Q: The target is a homeodomain-like domain-containing protein from Stigmatella, possibly just one domain of it: MSTPKEKDLAEAKDRHSAKQEEQRKAVRRQVRAGLSDSAVAKVLRMSRERVTAIRTDLGLPRNTGRRE

The starting design is a nanobody, numbered sequentially along its chain: EVQLVESGGGLVQPGGSLRLSCAASGVTSSNNIMGWFRQAPGKGREFVATHSRTNGRSRTNYADSVKGRFTISRDNAGNSVYLQMNSLRAEDTAVYYCLFDDPDYDDDDDDGVYWGQGTQVTVSS

Predicted complex (target, then binder):
């Protein structure tokens, strides 16, 4: 009978989910502050591609200095 | 190339005030974001405040932890940004960094994002 490790795996999964939610909140805050995806990436030490994916998933438009 | 120089940091007692300045040189765009981030020892950089300029319109944004105590402003030329910090607390102790972000810069060659070297703010009795 192998030693059960369900608590350790559950705690690791909870920590991973909490990290992902913290990243989403951080991206939302910085995008709403007006920062470009490149600036957000540098501030949060994330790839620009991941910032773009999170911002897009949050439904937030890309920050730009241009008008229509 | 944009260069940023911060100033105005120092040692202050709780409840005190400081005014940070950041002068940008080499700015070629009229549409940009300038702002302040801070980093306490052993922690990542934390958003403090931004001042964006887009086609003559200005917007400011603040971290919840500084709203009502900190005010960001920009000079008439738009090349310097200021952070007025009132009612300072021990948790405001950090190195404060000026940020410049040109969101319309060519992303393939250069991201248009610049940081200053930082200015230390210490709030201690």
């Amino acid at each position: 009978m192998s030693t059960p490790k369900e608590k350790d795996l559950a705690e690791a999964k909870d920590r991973h989910s909490a990290k992902q939610e913290e990243q989403r909140k951080a991206v939302r805050r910085q995008v709403r502050a007006g920062l470009s995806d490149s600036a957000v990436a540098k501030v949060l030490r994330m790839s620009r591609e991941r910032v773009t994916a999170i911002r897009t998933d949050l439904g937030l438009p890309r920050n730009t200095g241009r008008r229509e | 190339e944009v260069q940023l120089v911060e100033s105005g940091g120092g040692l202050v007692q709780p409840g005190g005030s400081l005014r940070l300045s950041c002068a940008a040189s080499g700015v070629t765009s009229s549409n940009n974001i300038m702002g302040w981030f801070r980093q306490a020892p052993g922690k990542g950089r934390e958003f403090v405040a931004t001042h964006s300029r887009t086609n003559g319109r200005s917007r400011t944004n603040y971290a919840d932890s500084v709203k009502g105590r900190f005010t960001i402003s920009r000079d008439n030329a738009g090349n310097s940004v200021y952070l007025q910090m009132n009612s300072l607390r021990a948790e405001d102790t950090a190195v404060y960094y000026c940020l410049f972000d040109d969101p319309d810069y060519d992303d393939d060659d250069d991201d248009g994002v610049y940081w200053g070297q930082g200015t230390q703010v210490t709030v201690s009795s």

How does it sit on the target?

A: The predictions give it no reliable placement. All structures and outcomes here are computed, and none has been checked by experiment.

Q: What does Asp101Glu do in the nanobody's CDR3?

A: With no dependable pose, Asp101 has no contacts to assign. The mutation is predicted to be deleterious. Glutamate keeps the charge and adds a methylene, but the placement stays uncertain, so there is no structural explanation. The start remains the running best.

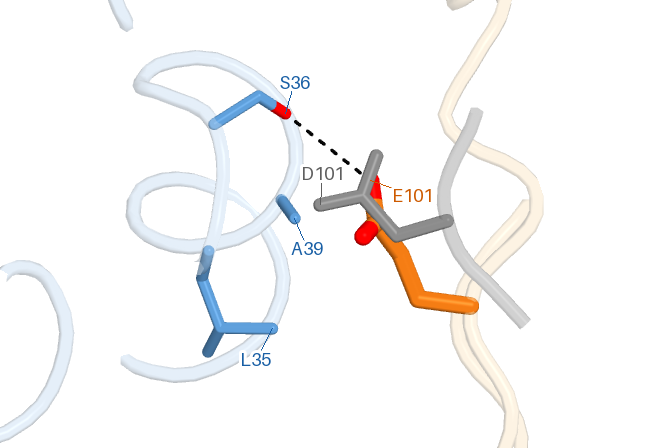
Asp101Glu near target Leu35, Ser36 and Ala39, with the old side chain gray, the new one orange and target residues blue. These views use one predicted model apiece and draw its polar contacts as dashes; the text follows the consensus of the predictions, so the two can differ.

Q: And Pro103Tyr, in the same loop?

A: Pro103 likewise has no known partners. Computed binding goes up, and this variant becomes the running best. Tyr103 hydrogen-bonds to the backbone of target Gly34 and rests against target Thr64 and Gly65. Its ring and hydroxyl probably let it link two target loops, and removing proline may also free the CDR3 backbone.

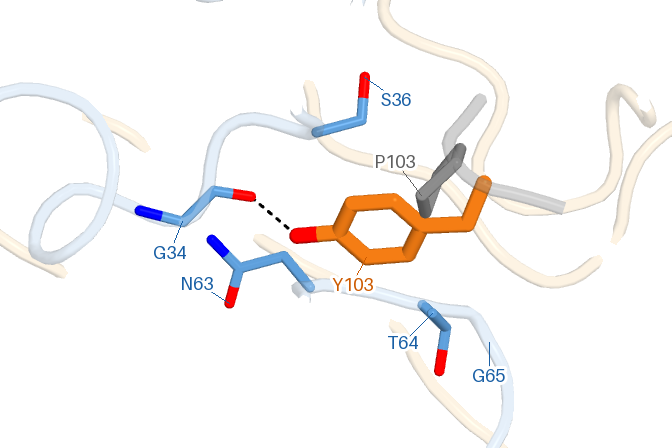
Pro103Tyr with target Gly34, Ser36, Asn63, Thr64 and Gly65.

Q: What about adding Asp111Tyr, further along CDR3?

A: Asp111 makes no lasting contact with the target. The mutation is predicted to improve binding greatly and is carried forward. Tyr111 has no stable contact either, but binder Leu99 now packs against target Leu35, while Tyr103 loses its packing on target Gly65. The effect seems indirect, perhaps from reshaping a very acidic loop or easing repulsion within it.

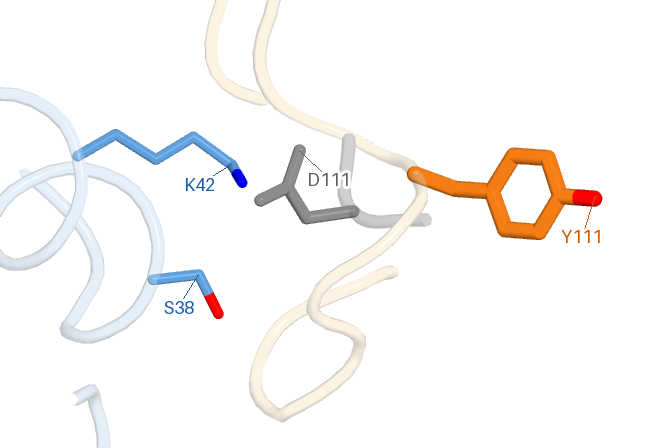
Asp111Tyr with target Ser38 and Lys42.

Q: How does Asn55Arg fare in CDR2?

A: Asn55 has no consistent partner on the target. Arginine is predicted to impair binding. It only grazes target Gly65, and the packing between binder Leu99 and target Leu35 disappears. The longer side chain may disturb the fit while offering little in return.

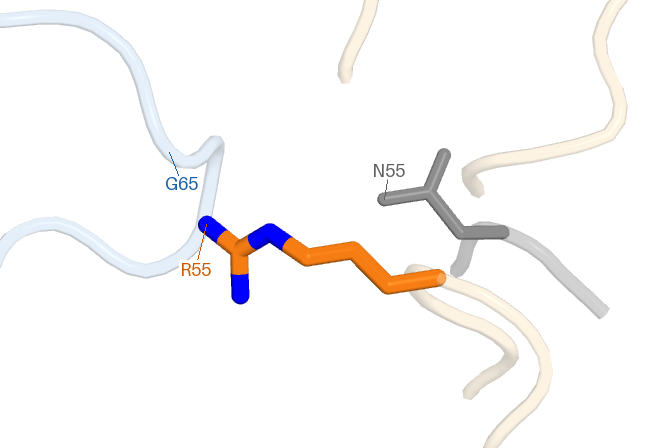
Asn55Arg with target Gly65.

Q: What happens with Val113Ile?

A: Val113, in CDR3, nestles against Ser38, Ala39 and Lys42 on a target helix. Computed binding goes down sharply, and the design no longer has a reliable pose. The site may be too tight for even one extra carbon.

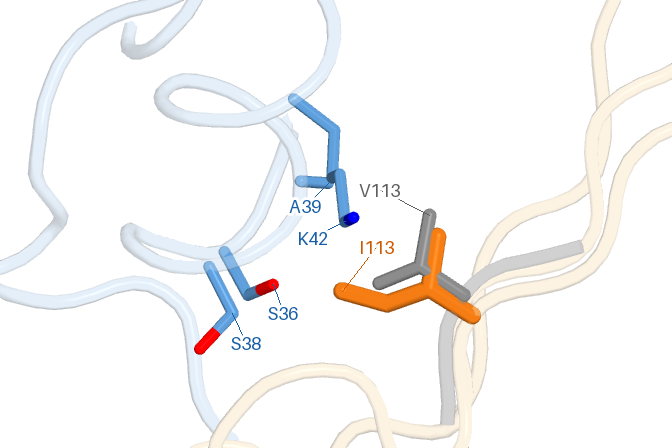
Val113Ile with target Ser36, Ser38, Ala39 and Lys42.

Q: And Tyr103Phe?

A: In the running best, Tyr103 hydrogen-bonds to the backbone of target Gly34 and lies against target Thr64. The mutation is predicted to be strongly deleterious, leaving the placement uncertain. Phenylalanine lacks only the hydroxyl, which suggests that this group's hydrogen bond helps anchor the loop.

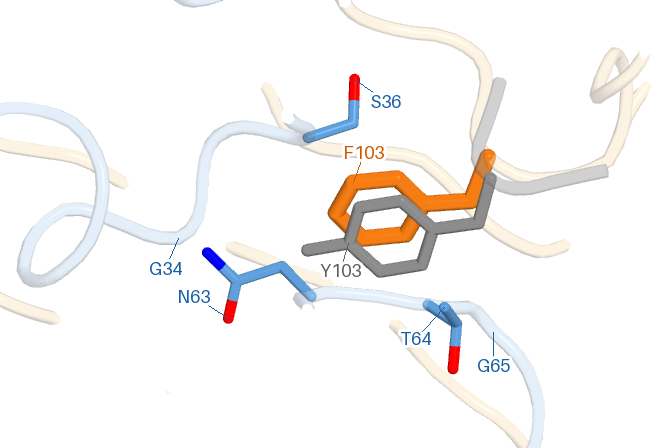
Tyr103Phe with target Gly34, Ser36, Asn63, Thr64 and Gly65.

Q: What does Thr50Leu do in CDR2?

A: Thr50 forms a hydrogen bond with the backbone of target Ala33. Leucine is predicted to impair binding severely, and no trustworthy pose remains. It cannot supply that bond, and its bulk may crowd the target backbone.

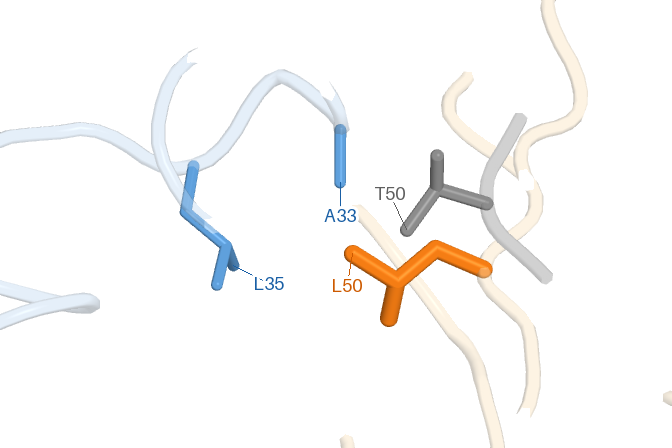
Thr50Leu with target Ala33 and Leu35.

Q: What about Asp101Ser?

A: Asp101 now hydrogen-bonds to both the backbone and side chain of target Ser36, and packs against target Ala39. Computed binding goes down a long way, and the pose becomes unreliable. Serine is probably too short and lacks the two oxygens that can accept both bonds. Given the earlier glutamate result, aspartate's exact reach may matter as well as its charge.

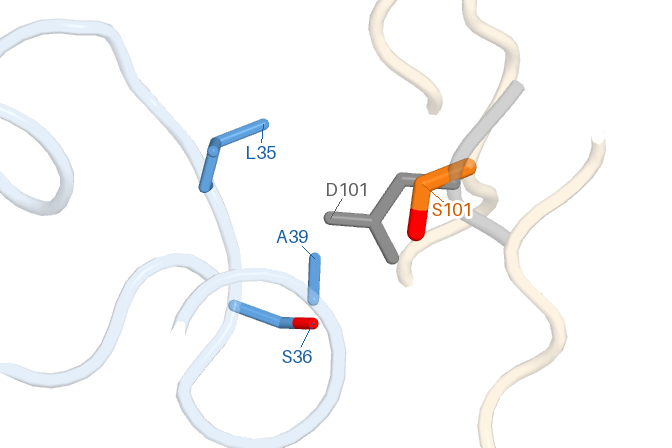
Asp101Ser with target Leu35, Ser36 and Ala39.

Q: And Ile33Ala, in CDR1?

A: Binder Ile33 packs against target Gly34 and Leu35. The mutation is predicted to be beneficial and joins the running best. The alanine only brushes Gly34, but binder Asn31 now packs on target Gly65, binder Asn61 bonds to the backbone of target Arg32, and Asp101 adds packing on target Ser36. A salt bridge from binder Asp107 to target Arg62 is lost. The smaller side chain plausibly lets the surrounding surfaces settle closer.

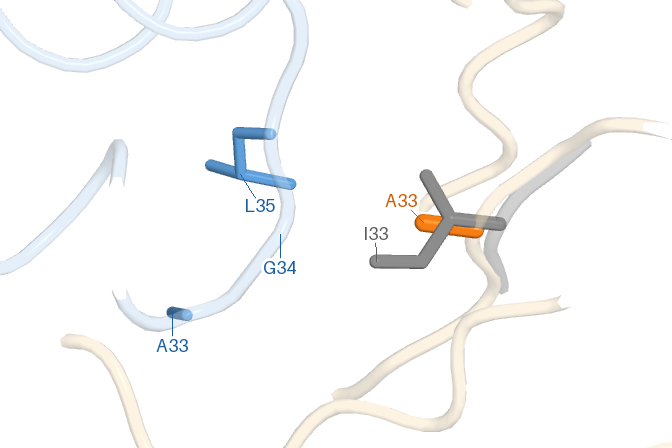
Ile33Ala with target Ala33, Gly34 and Leu35.

Q: How does Tyr103Phe fare on this background?

A: Tyr103 here bonds to the backbone of target Gly34, packs against target Asn63 and Thr64, and shares a backbone-to-backbone hydrogen bond with target Gly65. Phenylalanine is predicted to be deleterious, though less so than before. It lies against target Ser36 and Thr64 but makes neither hydrogen bond, again pointing to a role for the hydroxyl.

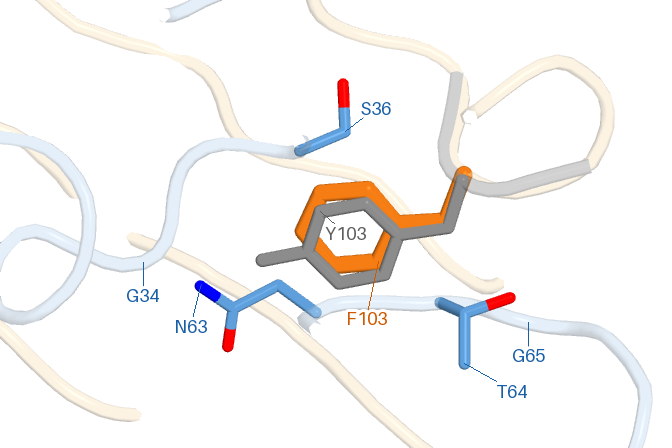
Tyr103Phe on the Ile33Ala background, with target Gly34, Ser36, Asn63, Thr64 and Gly65.

Q: What does Asp107Glu do in CDR3?

A: Asp107 forms a salt bridge with target Arg66, and its backbone bonds to target Ser38 and Arg48. Computed binding goes down. Of these, Glu107 keeps only the bond to Arg48. Binder Tyr103 also loses its backbone bond to target Gly65, and binder Tyr105 and Asp106 each lose one to Ser38. The charge is unchanged, so the extra length probably shifts the loop.

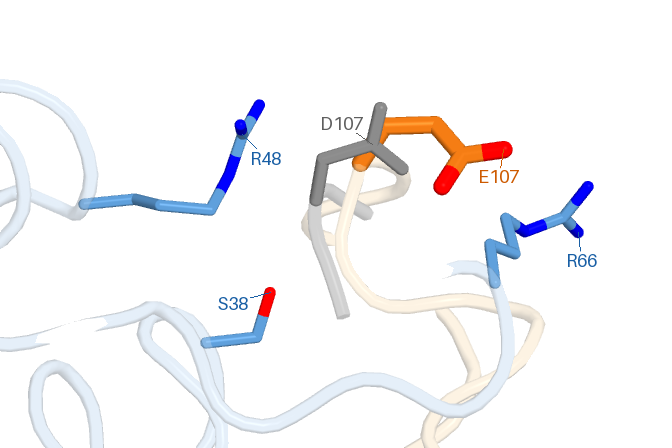
Asp107Glu with target Ser38, Arg48 and Arg66.

Q: And Arg59Asn, in CDR2?

A: Arg59 makes only glancing contact with target Arg32. The mutation is predicted to be neutral, so the running best stands. Asn59 has no persistent contact, and this position appears to contribute little with either residue.

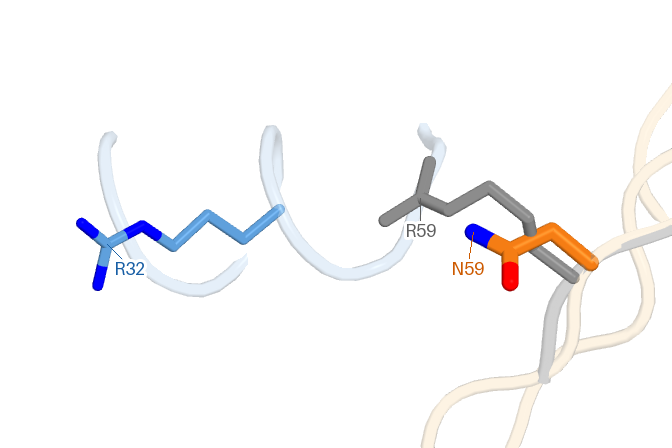
Arg59Asn with target Arg32.

Q: What happens with Tyr103Glu?

A: Tyr103 still links target Gly34 to the stretch from Asn63 to Gly65. Glutamate is predicted to impair binding greatly. It keeps the contacts along that stretch and adds a backbone bond to target Thr64, but loses Gly34. Binder Asp104, Tyr105 and Asp106 also lose backbone bonds to target Arg66 or Ser38. New contacts from binder Ser52, Asn55 and Asp64, to target Gly34, Thr64 and Arg29 respectively, do not compensate. A carboxylate probably cannot replace tyrosine's ring and hydrogen-bond donor.

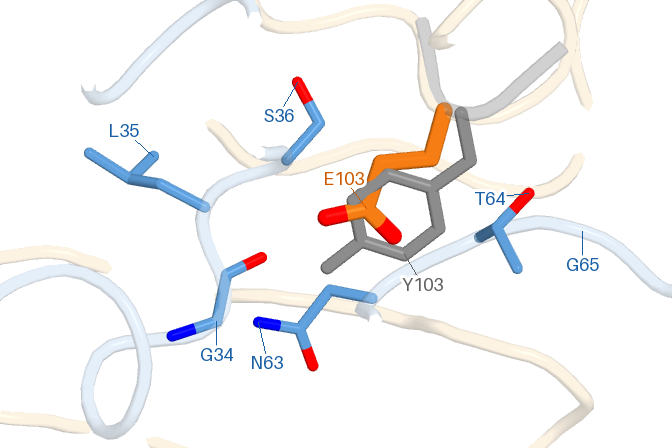
Tyr103Glu with target Gly34, Leu35, Ser36, Asn63, Thr64 and Gly65.

Q: What about Asp108Leu, also in CDR3?

A: Asp108 bonds to target Ser38 through its backbone. The mutation is predicted to be deleterious. Leu108 scarcely reaches Ser38. Although binder Asp106 gains packing on target Ser36, binder residues 103 to 105 lose backbone bonds to target Gly65, Arg66 and Ser38. The aspartate may help hold the loop in a shape that leucine does not support.

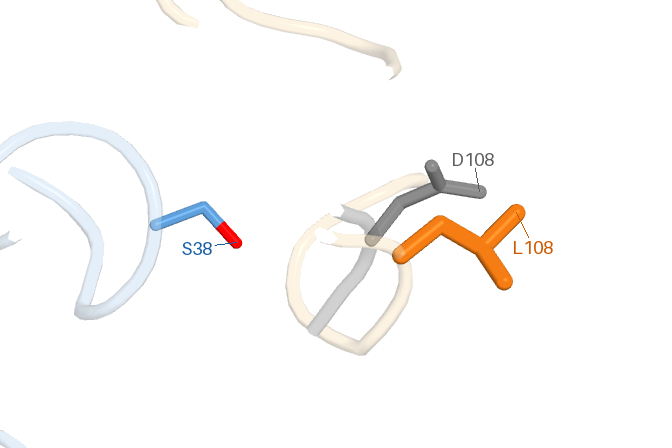
Asp108Leu with target Ser38.

Q: And Asp106Asn?

A: Asp106 forms a salt bridge with target Arg62, bonds to and packs against target Thr64, and engages both the backbone and side chain of target Ser38 through its own backbone. Computed binding goes down. Asn106 holds no stable contact, and residues 103 to 105 lose the same backbone bonds as with Asp108Leu. Since the two side chains are similar in size, the negative charge likely secures this part of CDR3.

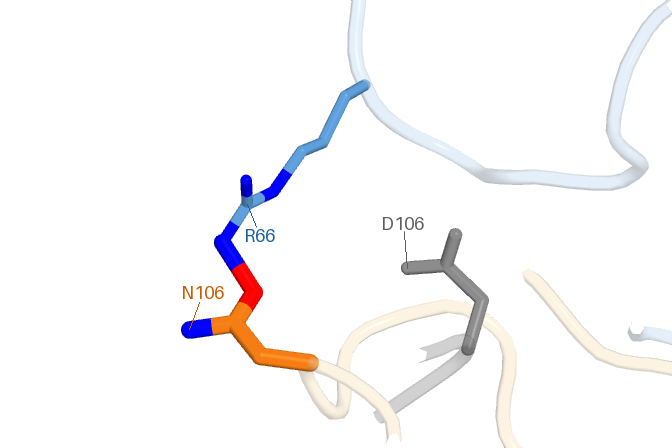
Asp106Asn with target Arg66, the old binder overlaid on the new pose.

Q: How does Asn55Glu fare?

A: Asn55 still has no regular contact with the target. Glutamate is predicted to impair binding. It lightly touches target Gly65 and Arg67, and binder Tyr103 gains packing on Gly65, but those backbone bonds from residues 103 to 105 are lost here too. Both charges fare worse at position 55, so a longer side chain near Gly65 may be the problem.

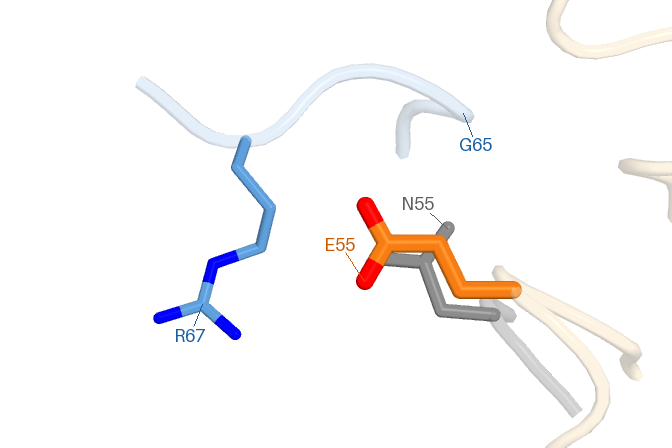
Asn55Glu with target Gly65 and Arg67.

Q: What does Val113Ser do?

A: Val113 sits against target Ser38, Ala39 and Lys42. Serine is predicted to be deleterious. It still packs on Ala39 and bonds to Lys42 through both backbone and side chain, but its other packing is gone. Binder Asn61 loses its bond to target Arg32, and binder Tyr105 and Asp106 each lose one to Ser38. Together with the isoleucine result, this suggests a site suited to valine's compact, nonpolar shape.

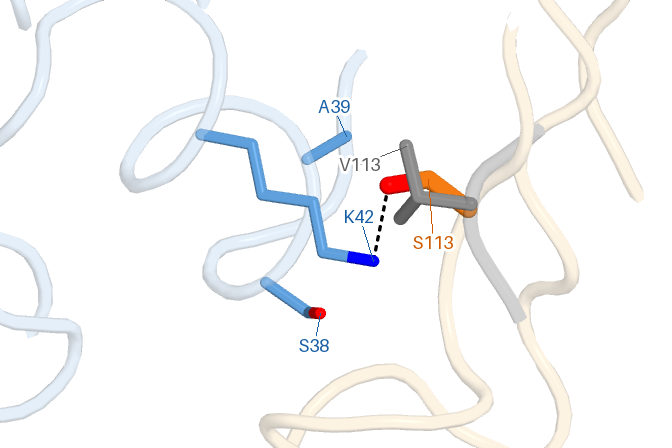
Val113Ser with target Ser38, Ala39 and Lys42.

Q: Which design is best overall?

A: It is Ile33Ala/Pro103Tyr/Asp111Tyr, which has a confidently modelled interface and far better predicted binding than the start: EVQLVESGGGLVQPGGSLRLSCAASGVTSSNNAMGWFRQAPGKGREFVATHSRTNGRSRTNYADSVKGRFTISRDNAGNSVYLQMNSLRAEDTAVYYCLFDDYDYDDDDDYGVYWGQGTQVTVSS

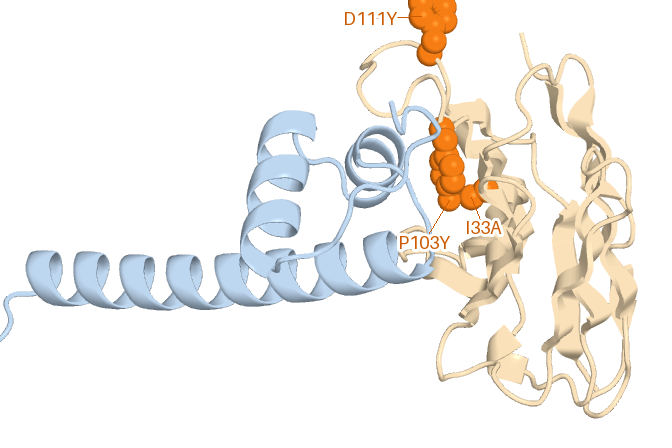
The whole final complex, with the target pale blue, the binder pale orange and the side chains that differ from the start as orange spheres.

Q: What does this target want from a binder?

A: The predictions favor short polar side chains against the target's loop around Gly34, with threonine at binder position 50 bonding to target Ala33 and aspartate at 101 bonding to target Ser36. They favor tyrosine at 103, linking that loop to target Asn63 through Gly65. Aspartates at 106, 107 and 109 pair with target Arg62, Arg66 and Arg48, while the CDR3 backbone wraps around target Ser38, apparently helped by Asp108.

Valine at 113 suits the helix face at target Ala39. Binder Phe37, Phe47, Leu99 and Trp115 cover the nonpolar patch of target Ala33, Leu35 and Val43, though no variant tests them. Alanine is favored over isoleucine at binder position 33, and tyrosine over aspartate at 111, the latter seemingly for indirect reasons.

The predictions argue against extra bulk at 50 or 113, serine at 113, long charged residues at 55, and losing the hydroxyl at 103. They also disfavor lengthening the aspartates at 101 or 107, or removing the charge at 101, 106 or 108.